Side-chain replacements in a minibinder against a DUF1937 domain-containing protein

Target, a DUF1937 domain-containing protein from Pseudomonadota (possibly a single domain of it): MNSQKGYYFLASPFKGTKEEKKYRYALSKKIAATFLEHHISLFAPILYNEALIDFFPKIQLEDRCKLLMPMNTDFLCQSRGMVLLKIEGWNTSSGLQHYFDICQKNHIPIYDLFPEDLEAQIINLAKTLPQ

Starting binder, 85 residues: LSALARRIKIYAQDVLFHTNRSRQAETPEERERNREAAEKYLRHYREGLGSIPNDPEIKSPELKKILRAEFRQILIVVEASLASA

Here is the predicted structure of the unmutated complex.
């Protein structure tokens, strides 16, 4: 019997070209929708940031990241685990290094999510996640 | 590239990511966690490499040979990184 539910935190690289950002946003939408279909709550900072983009028209991307990082850190710290999307740039992203530091310090589980066969991977992940 | 070949490349990235973190670790516990992660991904890399000959998505025997050679060269690099971590 599940005694507690929470949410997971989607981590992905955020710097890149306009085309890379479009790809990551579309992929993040698909991931979040698939998690919801399987009754798993997911906080995806990339989707939240895009919802607020018009509010920050004068702030450069790097400054927007600084503005959002404390909130993202709080969400990560309260999450049940980090789902790491392993797409191009993940291993060289300074933001992801920061999230890794948080997870290792706070013993937050990290789950791999590869870009292929996403629904099958999410279903498999749901089998290993605490319900 | 096939799904398997793409996955093998990501495993190499994982090994190097974690060996770098192990070298920079502030505590013995952090060092060991990253070393263990690197060893896990190296096992996955080796398993994936061993599966290339049987990958149905790779139709060309010539491409299988090229990928195996490339991944063997990368294996040498990632093993050396782990040994020095």
């Amino acid at each position: 019997m599940n005694s507690q539910k929470g949410y997971y935190f989607l981590a992905s690289p955020f710097k890149g070209t306009k085309e890379e950002k479009k790809y990551r946003y579309a992929l993040s939408k698909k991931i979040a929708a698939t998690f919801l279909e399987h009754h798993i709550s997911l906080f995806a900072p990339i989707l939240y940031n895009e919802a607020l983009i018009d509010f920050f028209p004068k702030i450069q991307l790097e400054d927007r990241c600084k503005l959002l990082m404390p909130m993202n850190t709080d969400f990560l710290c309260q999450s049940r685990g980090m789902v790491l999307l392993k797409i191009e740039g993940w291993n060289t992203s300074s933001g992801l290094q920061h999230y890794f530091d948080i997870c290792q310090k706070n013993h937050i589980p990290i789950y791999d999510l590869f870009p292929e066969d996403l629904e099958a991977q999410i279903i498999n992940l749901a089998k290993t996640l605490p319900q | 590239l096939s799904a398997l070949a793409r996955r093998i490349k990501i495993y190499a990235q994982d090994v190097l990511f974690h060996t770098n973190r192990s070298r920079q670790a502030e505590t013995p516990e952090e060092r060991e966690r990253n070393r263990e992660a690197a060893e896990k991904y190296l096992r996955h890399y080796r398993e994936g490499l061993g599966s290339i000959p049987n990958d149905p998505e790779i139709k060309s025997p010539e491409l299988k040979k090229i990928l195996r050679a490339e991944f063997r060269q990368i294996l040498i690099v990632v093993e050396a990184s782990l040994a020095s971590a």

The site combines the target's aromatic Trp90, Phe100 and Phe114 with polar and charged neighbours, including Lys86, Asn91, Gln97, Asp101, Gln104, Asp112 and Glu116. The binder's first helix makes most of the starting contacts, and its second helix reaches target Lys86, Gln104 and Asp112. All structures and outcomes here are computed, not measured in a laboratory. Each trial modifies the running best, initially the starting design.

Trial 1 changes binder arginine 33 to tyrosine and tyrosine 41 to lysine, both in the second helix. Predicted binding is impaired. Tyr33 rests against target Phe100 and Gln104 but loses the hydrogen bond to the Gln104 backbone, and binder Arg21 also loses its bond to Gln104. Lys41 trades hydrogen bonds with target Lys86 and Asp112 for a salt bridge to Asp112, bringing positive charge close to Lys86. Repulsion and lost hydrogen bonds may both contribute.

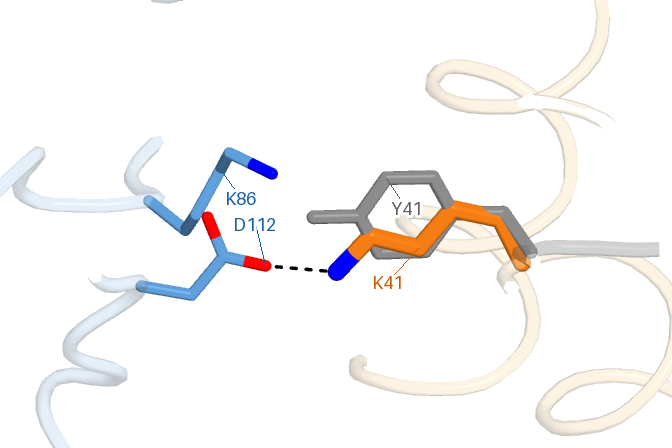
Tyrosine 41 to lysine, with the old side chain in gray, the new one in orange, and target Lys86 and Asp112 in blue. These views use one predicted model apiece and draw its polar contacts as dashes; the description keeps to bonds found in a majority of the models.

Trial 2 changes binder phenylalanine 17 to threonine and arginine 33 to isoleucine. The pair is expected to make the binder far inferior to the running best. The variant cannot be placed reliably on the target. Phe17, in the first helix, normally lies against target Trp90, Asn91, Gln97 and Phe100. Threonine is probably too small to cover that surface, and isoleucine's side chain cannot hydrogen bond to target Gln104.

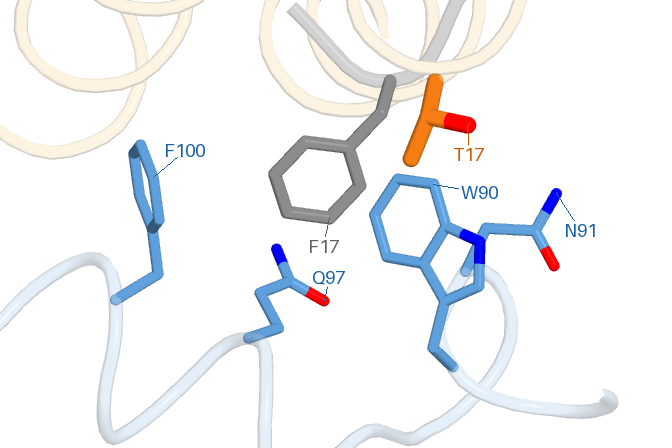
Phenylalanine 17 to threonine, beside target Trp90, Asn91, Gln97 and Phe100.

Trial 3 builds on the running best by changing isoleucine 10 to leucine and phenylalanine 17 to lysine. The variant is predicted to be much the weaker binder. Its bound position is uncertain. Leucine may alter the fit that binder Ile10 has against target Lys86 and Phe114, while lysine puts a flexible, charged chain where a ring met target Trp90 and Phe100. The two effects cannot be separated.

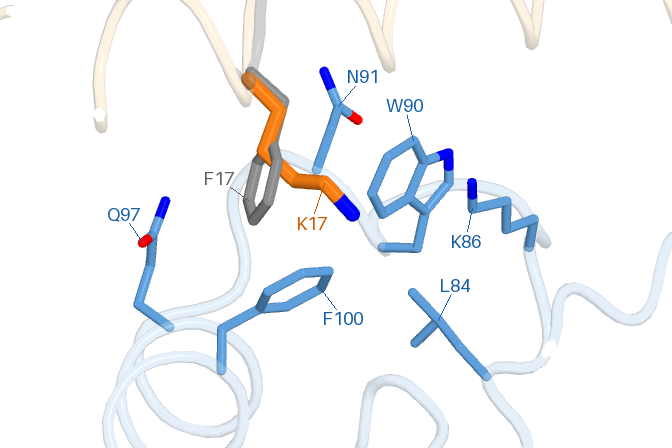
Phenylalanine 17 to lysine, overlaid on the earlier design's pose, with target Leu84, Lys86, Trp90, Asn91, Gln97 and Phe100.

Trial 4 changes binder phenylalanine 17 to proline. The variant is predicted to bind far worse. No dependable complex emerges, and here a single replacement is responsible. Proline removes the ring that contacts target Trp90 and Phe100, and because it lacks a backbone amide hydrogen, it may also distort the first helix.

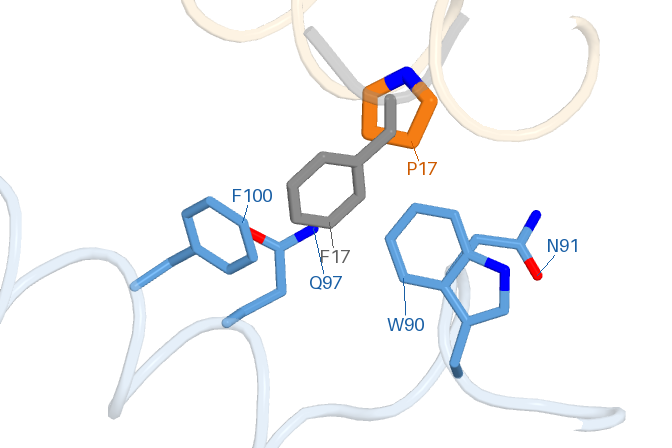
Phenylalanine 17 to proline, overlaid on the earlier design's pose, with target Trp90, Asn91, Gln97 and Phe100.

Trial 5 changes binder aspartate 14 to phenylalanine. After this replacement, the binder is expected to hold the target much more loosely than the running best does. Asp14, in the first helix, forms a salt bridge with target Lys86 and touches Trp90, although it lies near the like-charged Asp112. The variant has no convincing placement, suggesting that any relief from repulsion is outweighed by the lost salt bridge or added bulk.

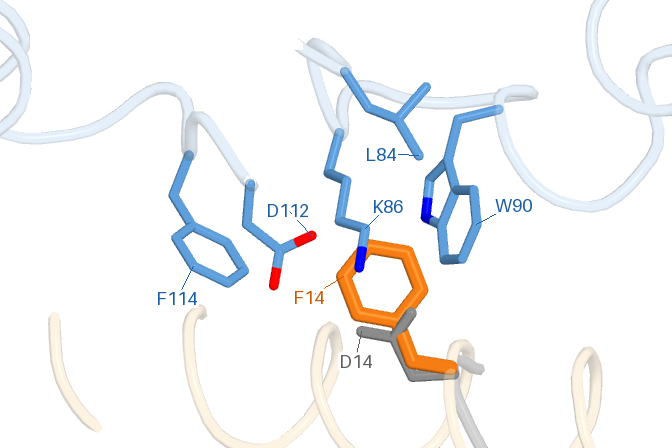
Aspartate 14 to phenylalanine, overlaid on the earlier design's pose, with target Leu84, Lys86, Trp90, Asp112 and Phe114.

Trial 6 changes binder arginine 7 to glutamine. The prediction flags this variant as far looser than the running best. Arg7, early in the first helix, lies against target Phe114, and without it the binder's position is unresolved. Arginine's long chain and flat, positively charged end suit an aromatic surface, and the shorter, neutral glutamine may be unable to reproduce that contact.

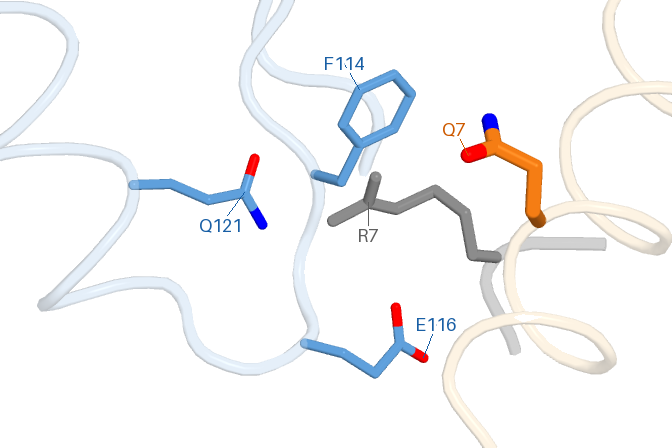
Arginine 7 to glutamine, beside target Phe114, Glu116 and Gln121.

Trial 7 changes binder glutamine 13 to glutamate and histidine 18 to tyrosine, both in the first helix. Predicted binding is improved. Glu13 keeps the hydrogen bond to target Trp90 and the packing against Trp90 and Asn91, while Tyr18 meets target Phe100 as histidine did. These unchanged contacts do not explain the gain. A carboxylate may accept the hydrogen bond better, or a larger ring may cover Phe100 more fully. Both replacements are carried forward in the new running best.

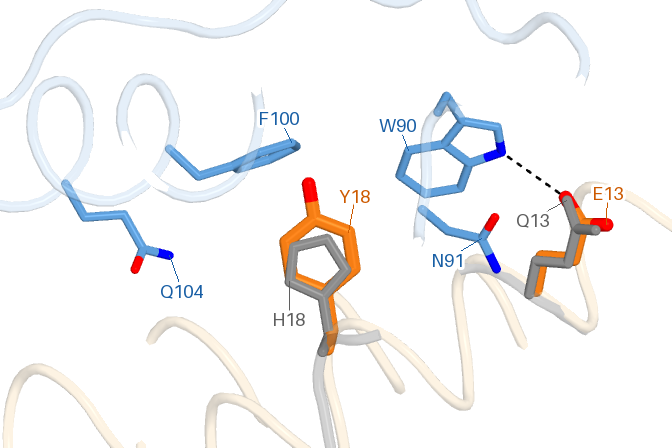
Glutamine 13 to glutamate and histidine 18 to tyrosine, beside target Trp90, Asn91, Phe100 and Gln104.

Trial 8 changes binder phenylalanine 17 to serine. In modelled binding, this makes the design far inferior to the running best. No reliable bound arrangement is found. Small, polar serine would leave the space between target Trp90 and Phe100 largely unfilled. Since serine disturbs a helix less than proline does, the result suggests that the ring itself matters.

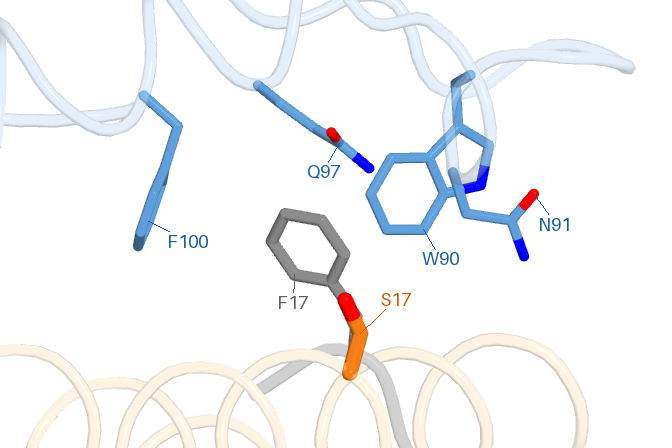
Phenylalanine 17 to serine, beside target Trp90, Asn91, Gln97 and Phe100.

Trial 9 takes the running best and changes aspartate 14 to glutamate and arginine 33 to asparagine. The result is computed to be a much weaker binder. Its contacts cannot be assigned with confidence. Glutamate keeps the charge, but its extra length may misalign the salt bridge to target Lys86, while asparagine may fall short of the target's Gln104 backbone. Either could account for the loss.

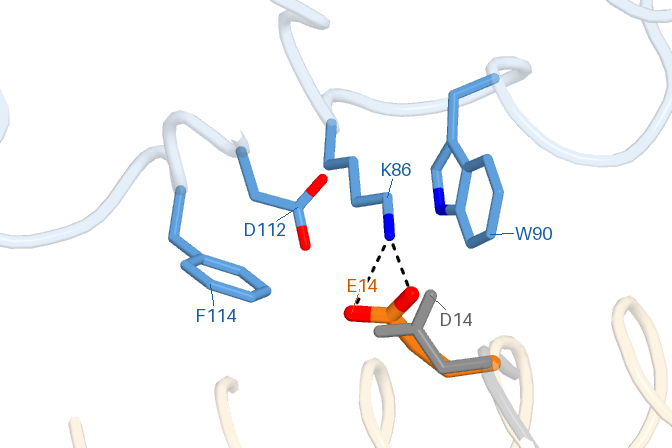
Aspartate 14 to glutamate, beside target Lys86, Trp90, Asp112 and Phe114.

Trial 10 changes binder arginine 7 to asparagine and tyrosine 18 to methionine. The variant is expected to bind the target far worse. In the running best, Arg7 lies against target Phe114 and Glu116 and forms a salt bridge with the latter. Asparagine cannot supply that charge, and methionine removes the ring facing target Phe100. With the variant's placement unsettled, both remain plausible causes.

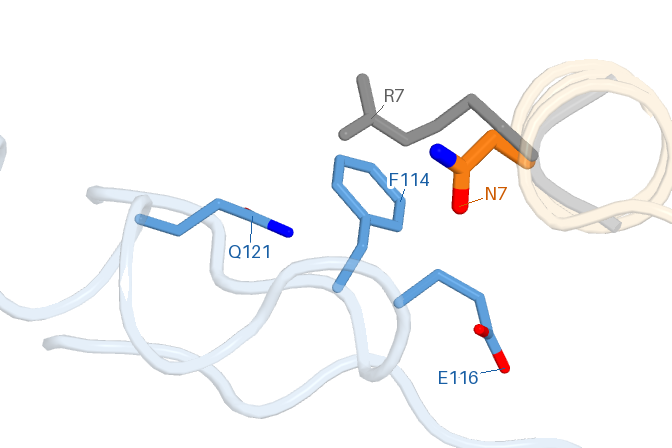
Arginine 7 to asparagine, beside target Phe114, Glu116 and Gln121.

Trial 11 changes binder arginine 21, in the first helix, to tyrosine. The binder is then predicted to hold the target more tightly than the running best does. Arg21 hydrogen bonds to target Gln97 and Gln104, touches Phe100 and forms a salt bridge with Asp101. Tyr21 instead packs against Phe100 and Asp101 and hydrogen bonds to Asp101, while binder Phe17 loses contact with Gln97. A rigid ring tipped with a hydroxyl may suit this aromatic and acidic patch well enough to outweigh those losses. The variant becomes the running best.

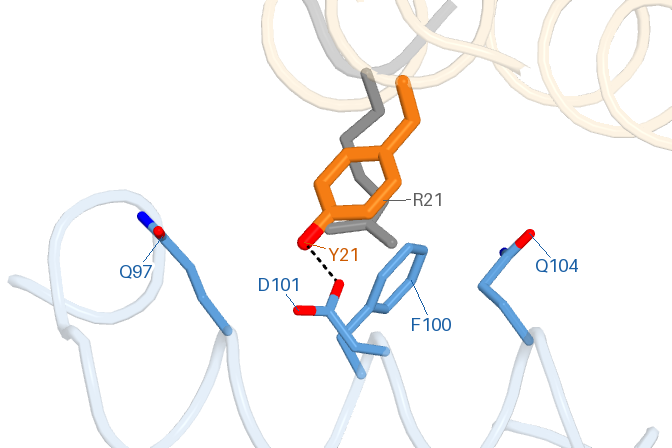
Arginine 21 to tyrosine, beside target Gln97, Phe100, Asp101 and Gln104.

Trial 12 changes binder proline 61 to glutamate. Its predicted binding is about the same as that of the running best. The position lies in the third helix, and neither side chain makes a lasting contact with the target, which probably explains the indifference. Pro61 is retained.

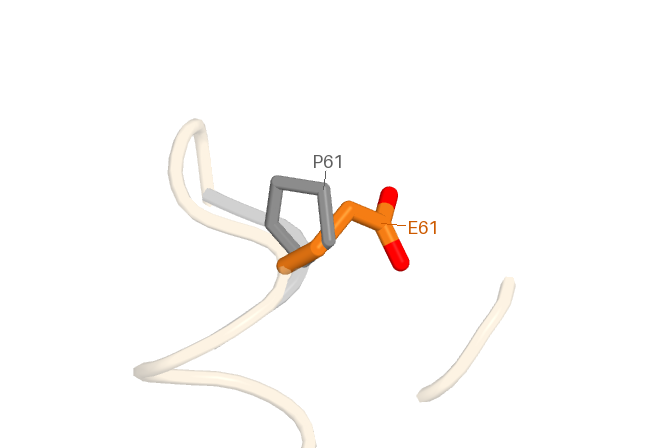
Proline 61 to glutamate, with no target residue near enough to be drawn.

Trial 13 changes binder tyrosine 21 to methionine and asparagine 34 to arginine. Modelled binding is impaired. Met21 touches target Gln97 and Phe100 but gives up the hydrogen bond to Asp101. Arg34, in the second helix, exchanges a hydrogen bond with target Gln104 for contact with Phe100 and a salt bridge to Asp101. Elsewhere, binder Glu26 gains a salt bridge to target Lys105, and binder Arg7 and Phe17 gain some packing while Asp14 and Tyr41 lose some. The new salt bridges apparently do not repay the losses.

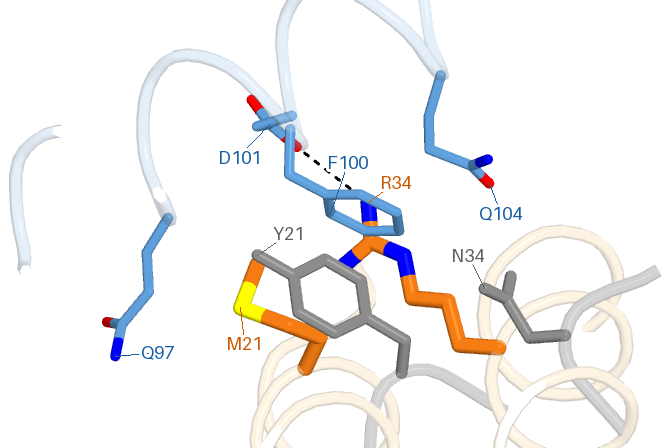
Tyrosine 21 to methionine and asparagine 34 to arginine, beside target Gln97, Phe100, Asp101 and Gln104.

Trial 14 changes binder isoleucine 10 to glutamate and glutamate 30 to aspartate. Together they are predicted to make the binder far inferior to the running best. No trustworthy complex results. Glu30, in the second helix, only grazes target Gln104, whereas Ile10 sits against target Lys86 and Phe114. Putting a charge into that packed position is the likelier cause, although it is not tested alone.

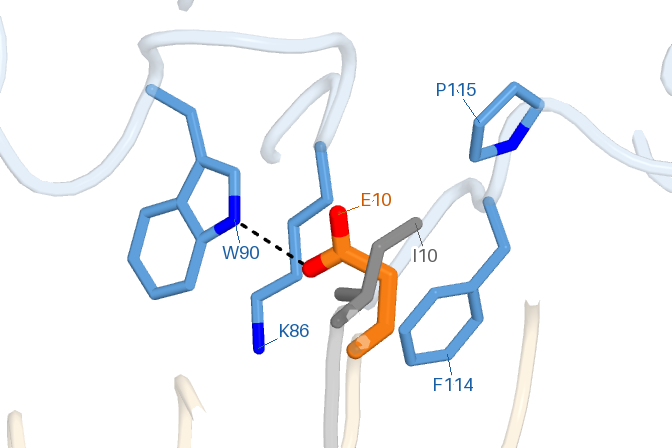
Isoleucine 10 to glutamate, beside target Lys86, Trp90, Phe114 and Pro115.

Trial 15 alters the running best by changing arginine 7 to aspartate. The variant is predicted to be by far the weaker binder. It finds no well-defined position on the target. Aspartate offers little surface to target Phe114, and its reversed charge would be expected to repel Glu116, the arginine's salt-bridge partner.

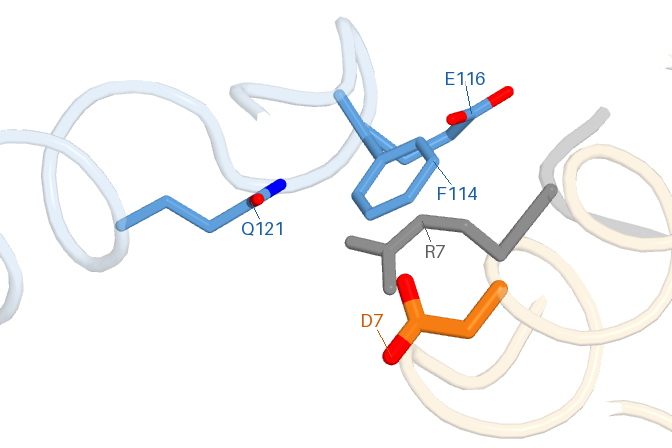
Arginine 7 to aspartate, beside target Phe114, Glu116 and Gln121.

Trial 16 changes binder arginine 7 to alanine. The variant is computed to bind far worse. Ala7 loses both the contact with target Phe114 and the salt bridge to Glu116, which it now only brushes. Binder Tyr21 gains contact with target Gln104, but binder Asp14 no longer packs against target Lys86, and binder Tyr41 loses its hydrogen bond to Lys86 and its packing against Asp112. Arg7 may therefore help seat the wider interface.

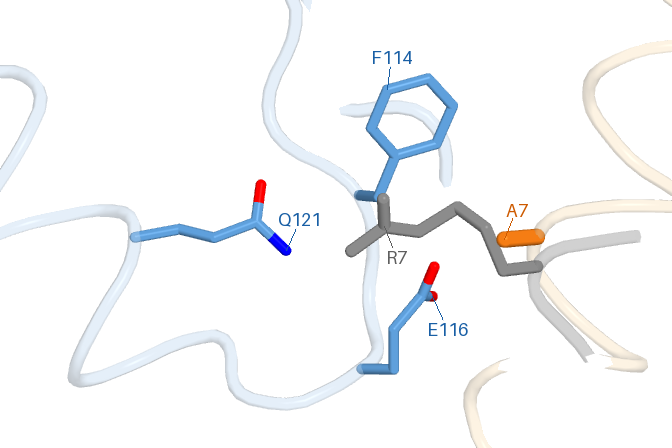
Arginine 7 to alanine, beside target Phe114, Glu116 and Gln121.

Trial 17 changes binder isoleucine 10 to leucine and glutamate 13 to aspartate. Afterwards, the binder is expected to hold the target much more loosely than the running best does. Leu10 keeps contact with target Phe114 but shifts from Lys86 to Pro115. The shorter Asp13 still touches target Asn91 but loses Trp90, including the hydrogen bond. Binder Arg7 and Tyr21 gain some packing, and Tyr41 loses some. Both replacements are chemically conservative, so shape or reach probably matters at one or both positions.

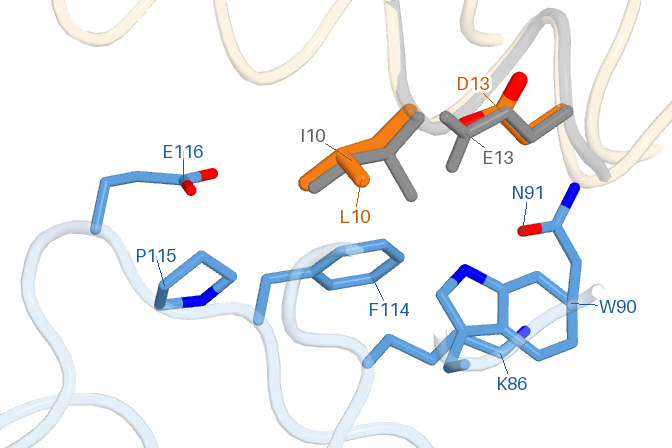
Isoleucine 10 to leucine and glutamate 13 to aspartate, beside target Lys86, Trp90, Asn91, Phe114, Pro115 and Glu116.

The best design overall comes from trial 11 and carries glutamine 13 to glutamate, histidine 18 to tyrosine and arginine 21 to tyrosine. It is predicted to bind far better than the starting design, with a confidently modelled interface.

Final binder: LSALARRIKIYAEDVLFYTNYSRQAETPEERERNREAAEKYLRHYREGLGSIPNDPEIKSPELKKILRAEFRQILIVVEASLASA

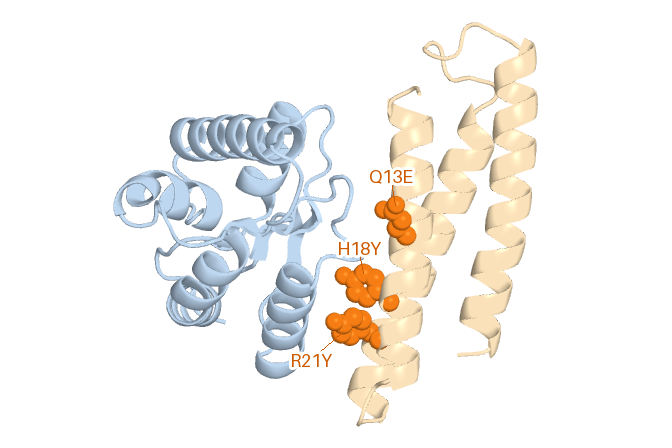
The whole final complex, with the target in pale blue, the binder in pale orange, and side chains that differ from the start as orange spheres.

Against this target, the predictions favor a first helix that covers the aromatic residues while pairing with their polar neighbours. Single replacements give the clearest support to binder Arg7, long and positive against target Phe114 and Glu116; Asp14, small and acidic beside target Lys86; Phe17, a ring spanning target Trp90 and Phe100; and Tyr21, meeting target Phe100 and hydrogen bonding to Asp101. Paired replacements point less directly to a branched, nonpolar Ile10, a Glu13 long enough to reach target Trp90, and an aromatic Tyr18. They also favor keeping the second helix's hydrogen bonds, from Arg33 and Asn34 to target Gln104 and from Tyr41 to target Lys86 and Asp112.

The predictions disfavor shorter neutral or acidic side chains at binder position 7, a bulky ring at 14 and loss of the ring at 17. More tentatively, they argue against a negative charge at 10, a positive charge beside target Lys86, and new salt bridges gained at the expense of existing packing and hydrogen bonds.